Interviewer: The target is Fumarase D from Yersinia: MKGVSDEKLKVFEGVCMVIGRAVIGLDELGHPISKELIIGALEQMQDKVAEEGGFGPVYLEVAIKKMKG

The starting binder is a nanobody, numbered sequentially along its chain: QVQLQESGGGLVQPGGSLRLSCAASGSISGILFAGWYRQTPGNQRELVATIDQDNLTFYADSLKGRFTISRENAENTVYLQMNSLKPEDTAIYYCKYRVLSPSGKFGRYWGQGTQVTVSS

In silico complex, binder last:
């Protein structure tokens, strides 16, 4: 039965995607990569999605929580 | 500090076109996101369009197809091409940037606004 394990894998892949996008974006701006900057970039992405009137993807919320520990 | 300067607004006939520009000055490492917003008297600012570092765009549903947001990274400039303008598009247009400073701080800055008037 496809279900819980497929959903967990999709969430994990989404979390990695948004963290990877944040890292790539910071690197393009020429800054040293740090945990604090990655979290900040993820929070900027979350605020942008909220302003656009959409739902922040669960991936951003989970990613921020994981990075904050 | 960072200042945003809008230009390209003005008076135009219905069906006409305008190209708005927003240029950033000051010390920034780059623009994470940029957007255009508009406001009529007595109302809240409404989102028109956004663009990210990869040129991924978002448009408000009512404006899709008539307006195009774009950016020029080398000059820290963002544009809004407005075509087929209608009187309902009359508003003050604002740009907003989300930036990363050289010191590693995130910032959010608004322009002063440029008036667009579409008069029949």
């Amino acid at each position: 039965m496809k279900g819980v394990s497929d959903e967990k894998l999709k969430v994990f892949e989404g979390v990695c995607m948004v963290i990877g996008r944040a890292v790539i974006g910071l690197d393009e701006l020429g800054h040293p990569i740090s945990k604090e900057l990655i979290i900040g970039a993820l929070e900027q992405m979350q605020d942008k999605v909220a302003e656009e009137g959409g739902f922040g993807p669960v991936y951003l919320e989970v990613a921020i929580k994981k990075m904050k520990g | 500090q960072v200042q945003l300067q809008e230009s390209g607004g003005g008076l135009v006939q219905p069906g006409g076109s305008l190209r708005l520009s927003c240029a950033a000055s000051g010390s920034i490492s780059g623009i994470l996101f940029a957007g255009w917003y508009r406001q009529t008297p007595g109302n809240q600012r409404e989102l028109v369009a956004t663009i990210d570092q990869d040129n991924l765009t978002f448009y408000a549903d009512s404006l899709k197809g008539r307006f195009t947001i774009s950016r020029e990274n080398a000059e820290n400039t963002v544009y809004l091409q407005m075509n087929s303008l209608k009187p309902e598009d009359t508003a003050i247009y604002y740009c907003k940037y989300r930036v990363l400073s050289p010191s590693g701080k995130f910032g959010r800055y608004w322009g002063q606004g440029t008036q667009v008037t579409v008069s029949s």

Where does it sit?

Designer: All the structures and binding effects here are computed predictions, not measurements. The site is mostly helical. Target L29, L37, G40 and A41 offer a largely nonpolar surface beside the loop residue H31, while D47, K48, E51 and E52 form a charged, mainly acidic stretch.

Interviewer: With the starting nanobody as the working design, what does F106->N do in CDR3?

Designer: Binder F106 rests against target L37, G40, A41 and Q44. With asparagine, predicted affinity is far lower. No reliable pose emerges, but a small polar amide probably cannot replace a broad ring over that surface.

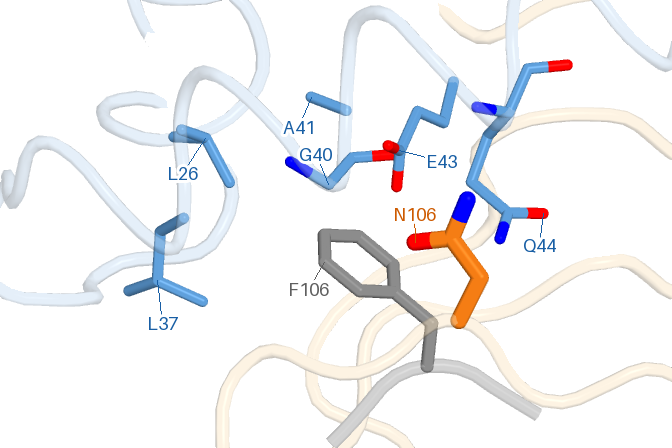
F106->N near target L37, G40, A41 and Q44, with the old side chain gray, the new one orange and target residues blue. In every panel, a dashed line is a polar contact in that particular model; the text follows the consensus of the predictions, so the two can differ.

Interviewer: And L32->T in CDR1?

Designer: The binder's leucine touches target L29 and Q44. Computed binding goes down. Threonine makes no lasting contact, perhaps because it is too short, and the pose shifts. Some new packing appears, including binder I31 against target L29, but binder S29 loses its hydrogen bond to target H31, and binder D52 its salt bridge to target R21.

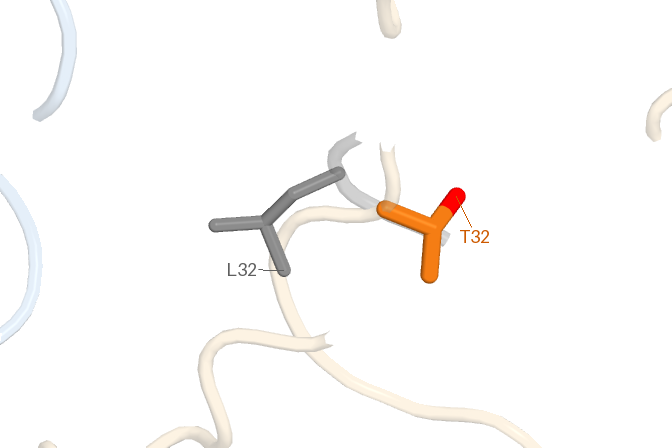
L32->T, with the old binder laid onto the new pose and no target residue near enough to draw.

Interviewer: What about L100->K in CDR3?

Designer: Binder L100 lies against target L29 and H31. This replacement is expected to hurt badly. The variant cannot be placed with confidence; a likely cause is the cost of taking lysine's charge out of water with no opposite charge to meet it.

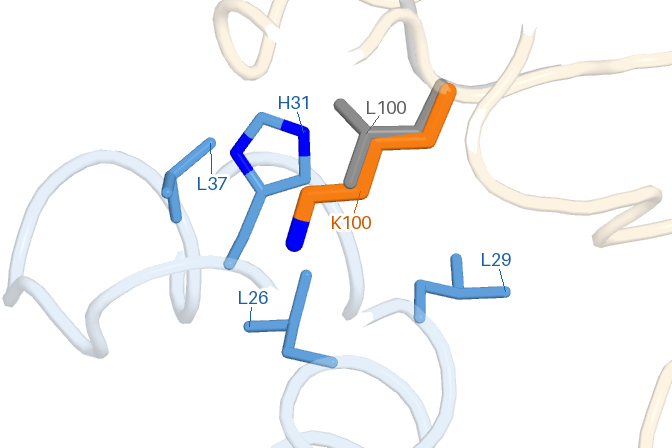
L100->K beside target L26, L29, H31 and L37.

Interviewer: How does L32->K fare?

Designer: It replaces the leucine that meets target L29 and Q44, and predicted affinity is much lower. There is no dependable pose to inspect. Lysine has the reach that threonine lacks, so length alone seems insufficient here.

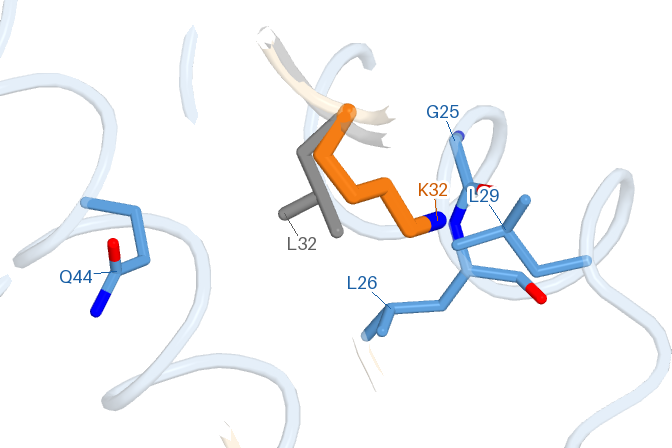
L32->K beside target G25, L26, L29 and Q44.

Interviewer: What happens with Q53->D in CDR2?

Designer: Binder Q53 sits against target G25 and hydrogen-bonds to its backbone. Computed binding goes down sharply, and the pose is uncertain. Aspartate is shorter, its side chain cannot donate a hydrogen bond, and nearby target E28 may repel it.

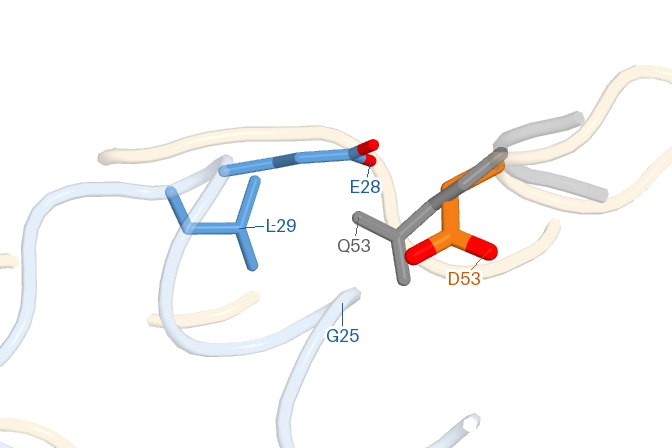
Q53->D beside target G25, E28 and L29.

Interviewer: And L32->Q?

Designer: Again the original contacts are with target L29 and Q44. Predicted affinity is far lower, with no trustworthy placement. Taken together, threonine, lysine and glutamine suggest that this position prefers a nonpolar side chain.

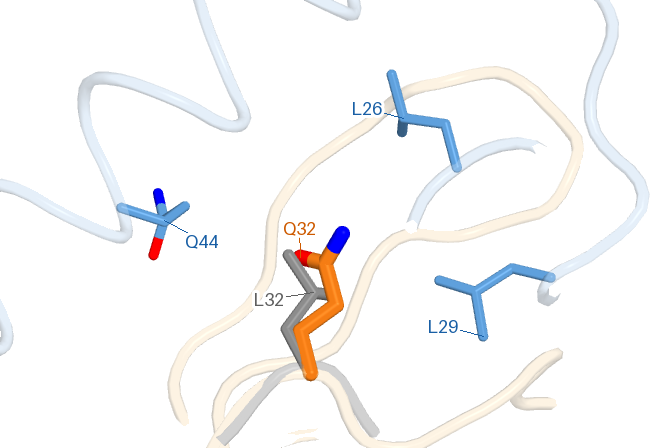
L32->Q beside target L26, L29 and Q44.

Interviewer: What does S29->L do in CDR1?

Designer: Binder S29 hydrogen-bonds to target H31. Leucine is expected to hurt greatly. Its contacts cannot be assigned, but it has no hydroxyl for that bond and may be too bulky. The working design is still the starting sequence.

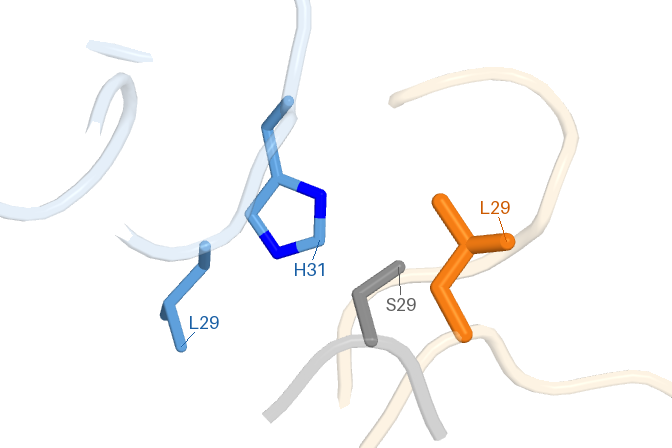
Binder S29->L beside target L29 and H31.

Interviewer: How about G104->S in CDR3?

Designer: The binder's glycine only grazes target H31 and L37. With serine, predicted affinity is higher, and this variant becomes the working design. S104 hydrogen-bonds to H31 and nestles against L37, so it plausibly fills a small gap while supplying a polar partner. Elsewhere, binder S29 gains packing with target H31, while binder L32 loses its packing with target L29 and Q44.

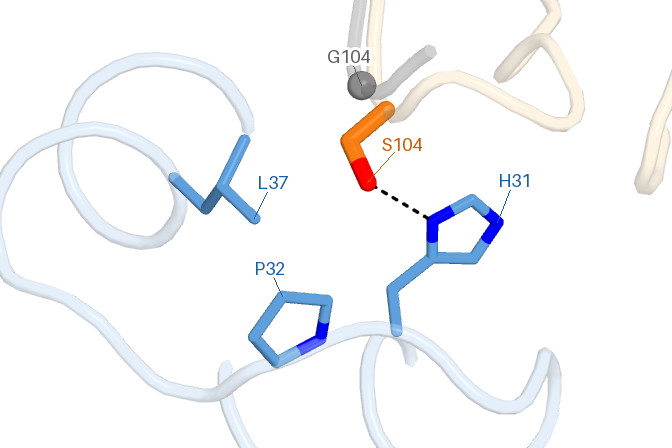
G104->S beside target H31, P32 and L37.

Interviewer: What follows from G30->D in CDR1?

Designer: Binder G30 makes only faint contact with target L29. Computed binding goes down steeply. The aspartate does touch L29 and hydrogen-bond to target H31, but binder S29 loses its packing with H31, and binder F33 its packing with target Q44 and M45. Those losses may outweigh the gains, or the loop may need glycine's flexibility.

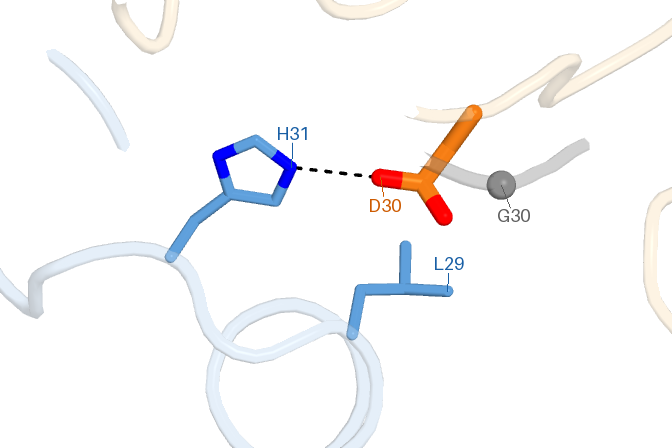
G30->D beside target L29 and H31.

Interviewer: And S104->T?

Designer: Binder S104 bonds to target H31 and touches L37. Predicted affinity is much lower with threonine, and no convincing pose appears. The hydroxyl is still there, so the extra methyl group may crowd a tight space or strain the loop.

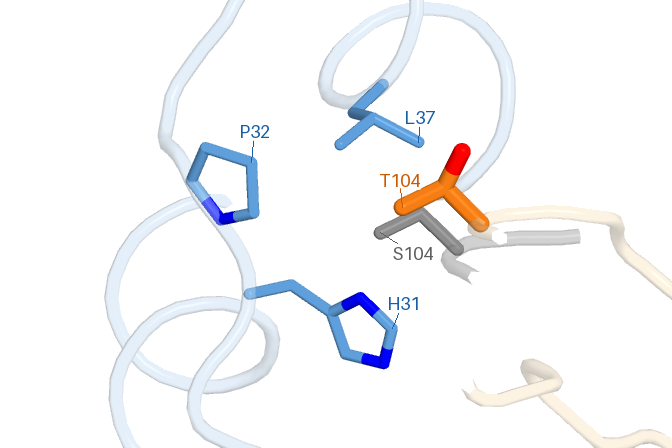
S104->T beside target H31, P32 and L37.

Interviewer: What about T50->W in CDR2?

Designer: Binder T50 hydrogen-bonds to target E52. The replacement is expected to hurt severely. The binder's placement is unresolved, though a large indole ring probably does not fit where threonine sits.

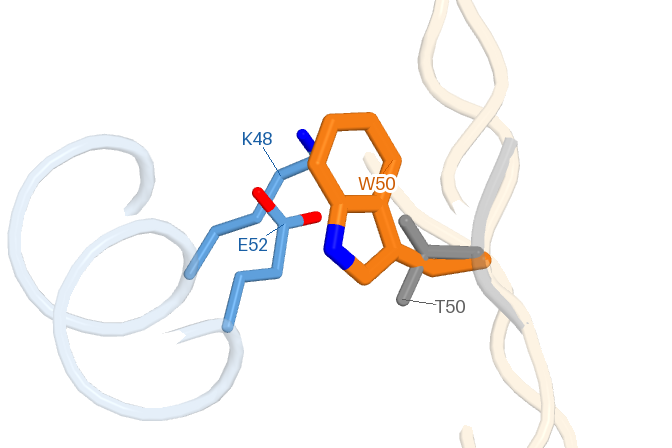
T50->W beside target K48 and E52.

Interviewer: How does F58->Y fare in the same loop?

Designer: Binder F58 leans on target E52. Predicted affinity is about the same, so the working design keeps phenylalanine. Tyrosine preserves the packing and adds a hydrogen bond to the backbone of E52. That bond may only repay the cost of separating both partners from water.

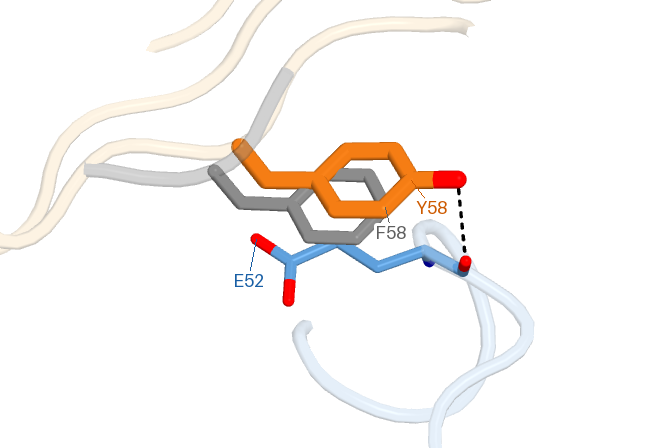
F58->Y beside target E52.

Interviewer: And F58->E?

Designer: This removes the same ring from target E52. Computed binding goes up, and E58 joins S104 in the working design. The glutamate forms a salt bridge with target K48, the positive residue in that acidic stretch, which probably offers more than either aromatic ring does. Other contacts rearrange too: binder Y37 moves its hydrogen bond from target E51 to E52, binder T50 loses its bond to E52, and binder L32 regains contact with target Q44 as binder F33 loses it.

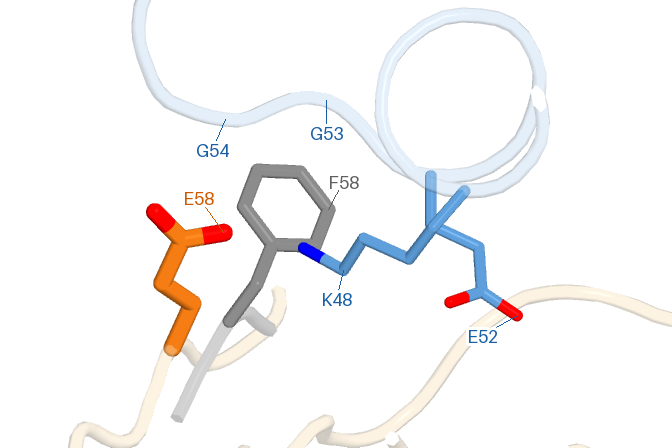
F58->E beside target K48, E52, G53 and G54.

Interviewer: What does F106->V do?

Designer: The binder's ring still covers target L37, G40, A41 and Q44. Predicted affinity is far lower, without a reliable pose. Valine is nonpolar yet fares poorly, as asparagine does, which suggests that the ring's size and shape matter.

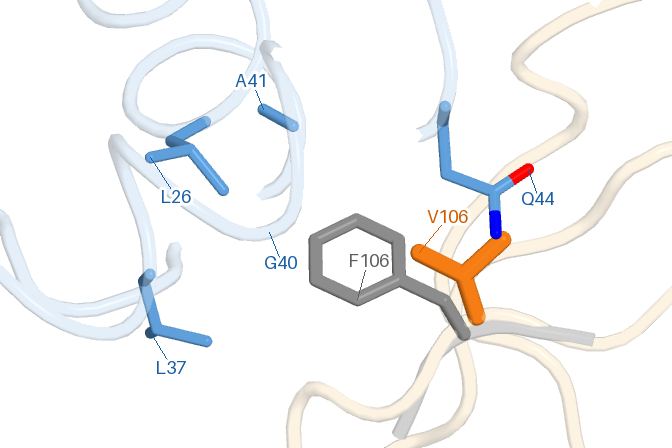
F106->V beside target L37, G40, A41 and Q44.

Interviewer: What about Q53->D on this working design?

Designer: Binder Q53 retains its hydrogen bond to the backbone of target G25. Aspartate is again expected to hurt badly, and its contacts remain uncertain. The same loss of reach and of a hydrogen-bond donor may be responsible.

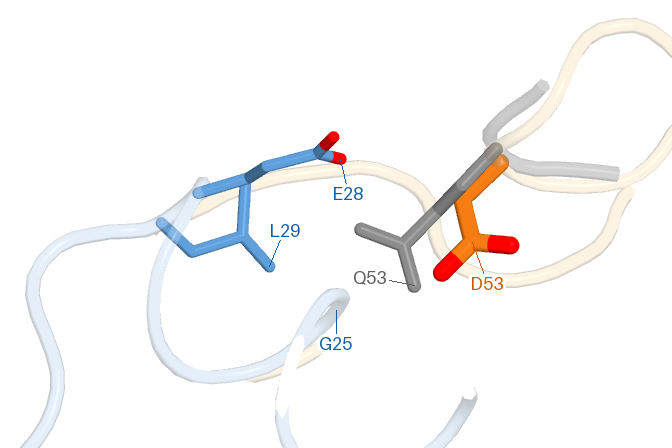
Q53->D near target G25, E28 and L29.

Interviewer: And T50->Y?

Designer: Binder T50 now fits against target K48 and E52. Computed binding goes down a long way. Tyrosine keeps only the K48 contact. Binder R98 loses its packing with K48, and binder R108 its salt bridge to target D47, although R98 gains a hydrogen bond to target Q44 and binder Q53 gains packing with target G25. As with tryptophan, bulk here seems to disturb the charged part of the interface.

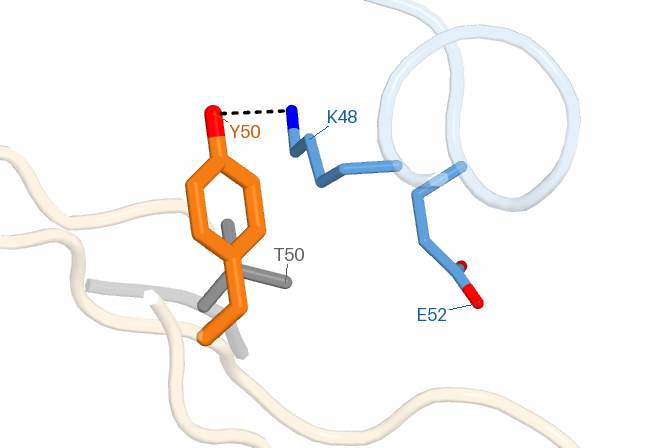
T50->Y beside target K48 and E52.

Interviewer: Which design comes out best overall?

Designer: The one carrying G104->S and F58->E. Its predicted affinity is far higher than at the start, and the modelled interface is moderately confident. Its sequence is: QVQLQESGGGLVQPGGSLRLSCAASGSISGILFAGWYRQTPGNQRELVATIDQDNLTEYADSLKGRFTISRENAENTVYLQMNSLKPEDTAIYYCKYRVLSPSSKFGRYWGQGTQVTVSS

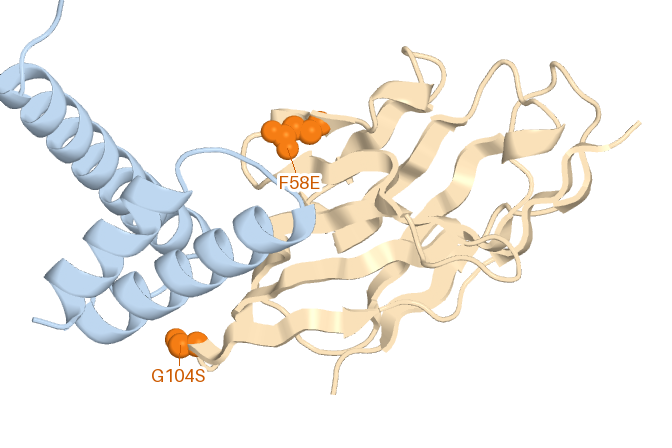
The whole final complex, with the target pale blue, the binder pale orange and binder S104 and E58 as orange spheres.

Interviewer: So what does this target want from a binder?

Designer: The predictions favor nonpolar cover for its nonpolar surface: a broad ring at binder position 106 and leucines at 100 and 32. Around target H31 they favor small hydrogen-bonding serines at binder 29 and 104, with glycine kept at 30. Binder 53 suits a glutamine that reaches the backbone of target G25.

On the charged stretch, they favor glutamate at binder 58 to meet target K48, and a compact threonine at binder 50. Binder K96, R98 and R108 form modelled salt bridges with the target's D47, E51 and E52 cluster, though no variant tests them.

The predictions argue against polar or charged replacements for those leucines, smaller side chains at 106, aspartate at 30 or 53, and added bulk at 29, at 50 or beyond serine at 104. An extra hydrogen bond alone is not always expected to help, especially when neighbouring contacts are lost along the way.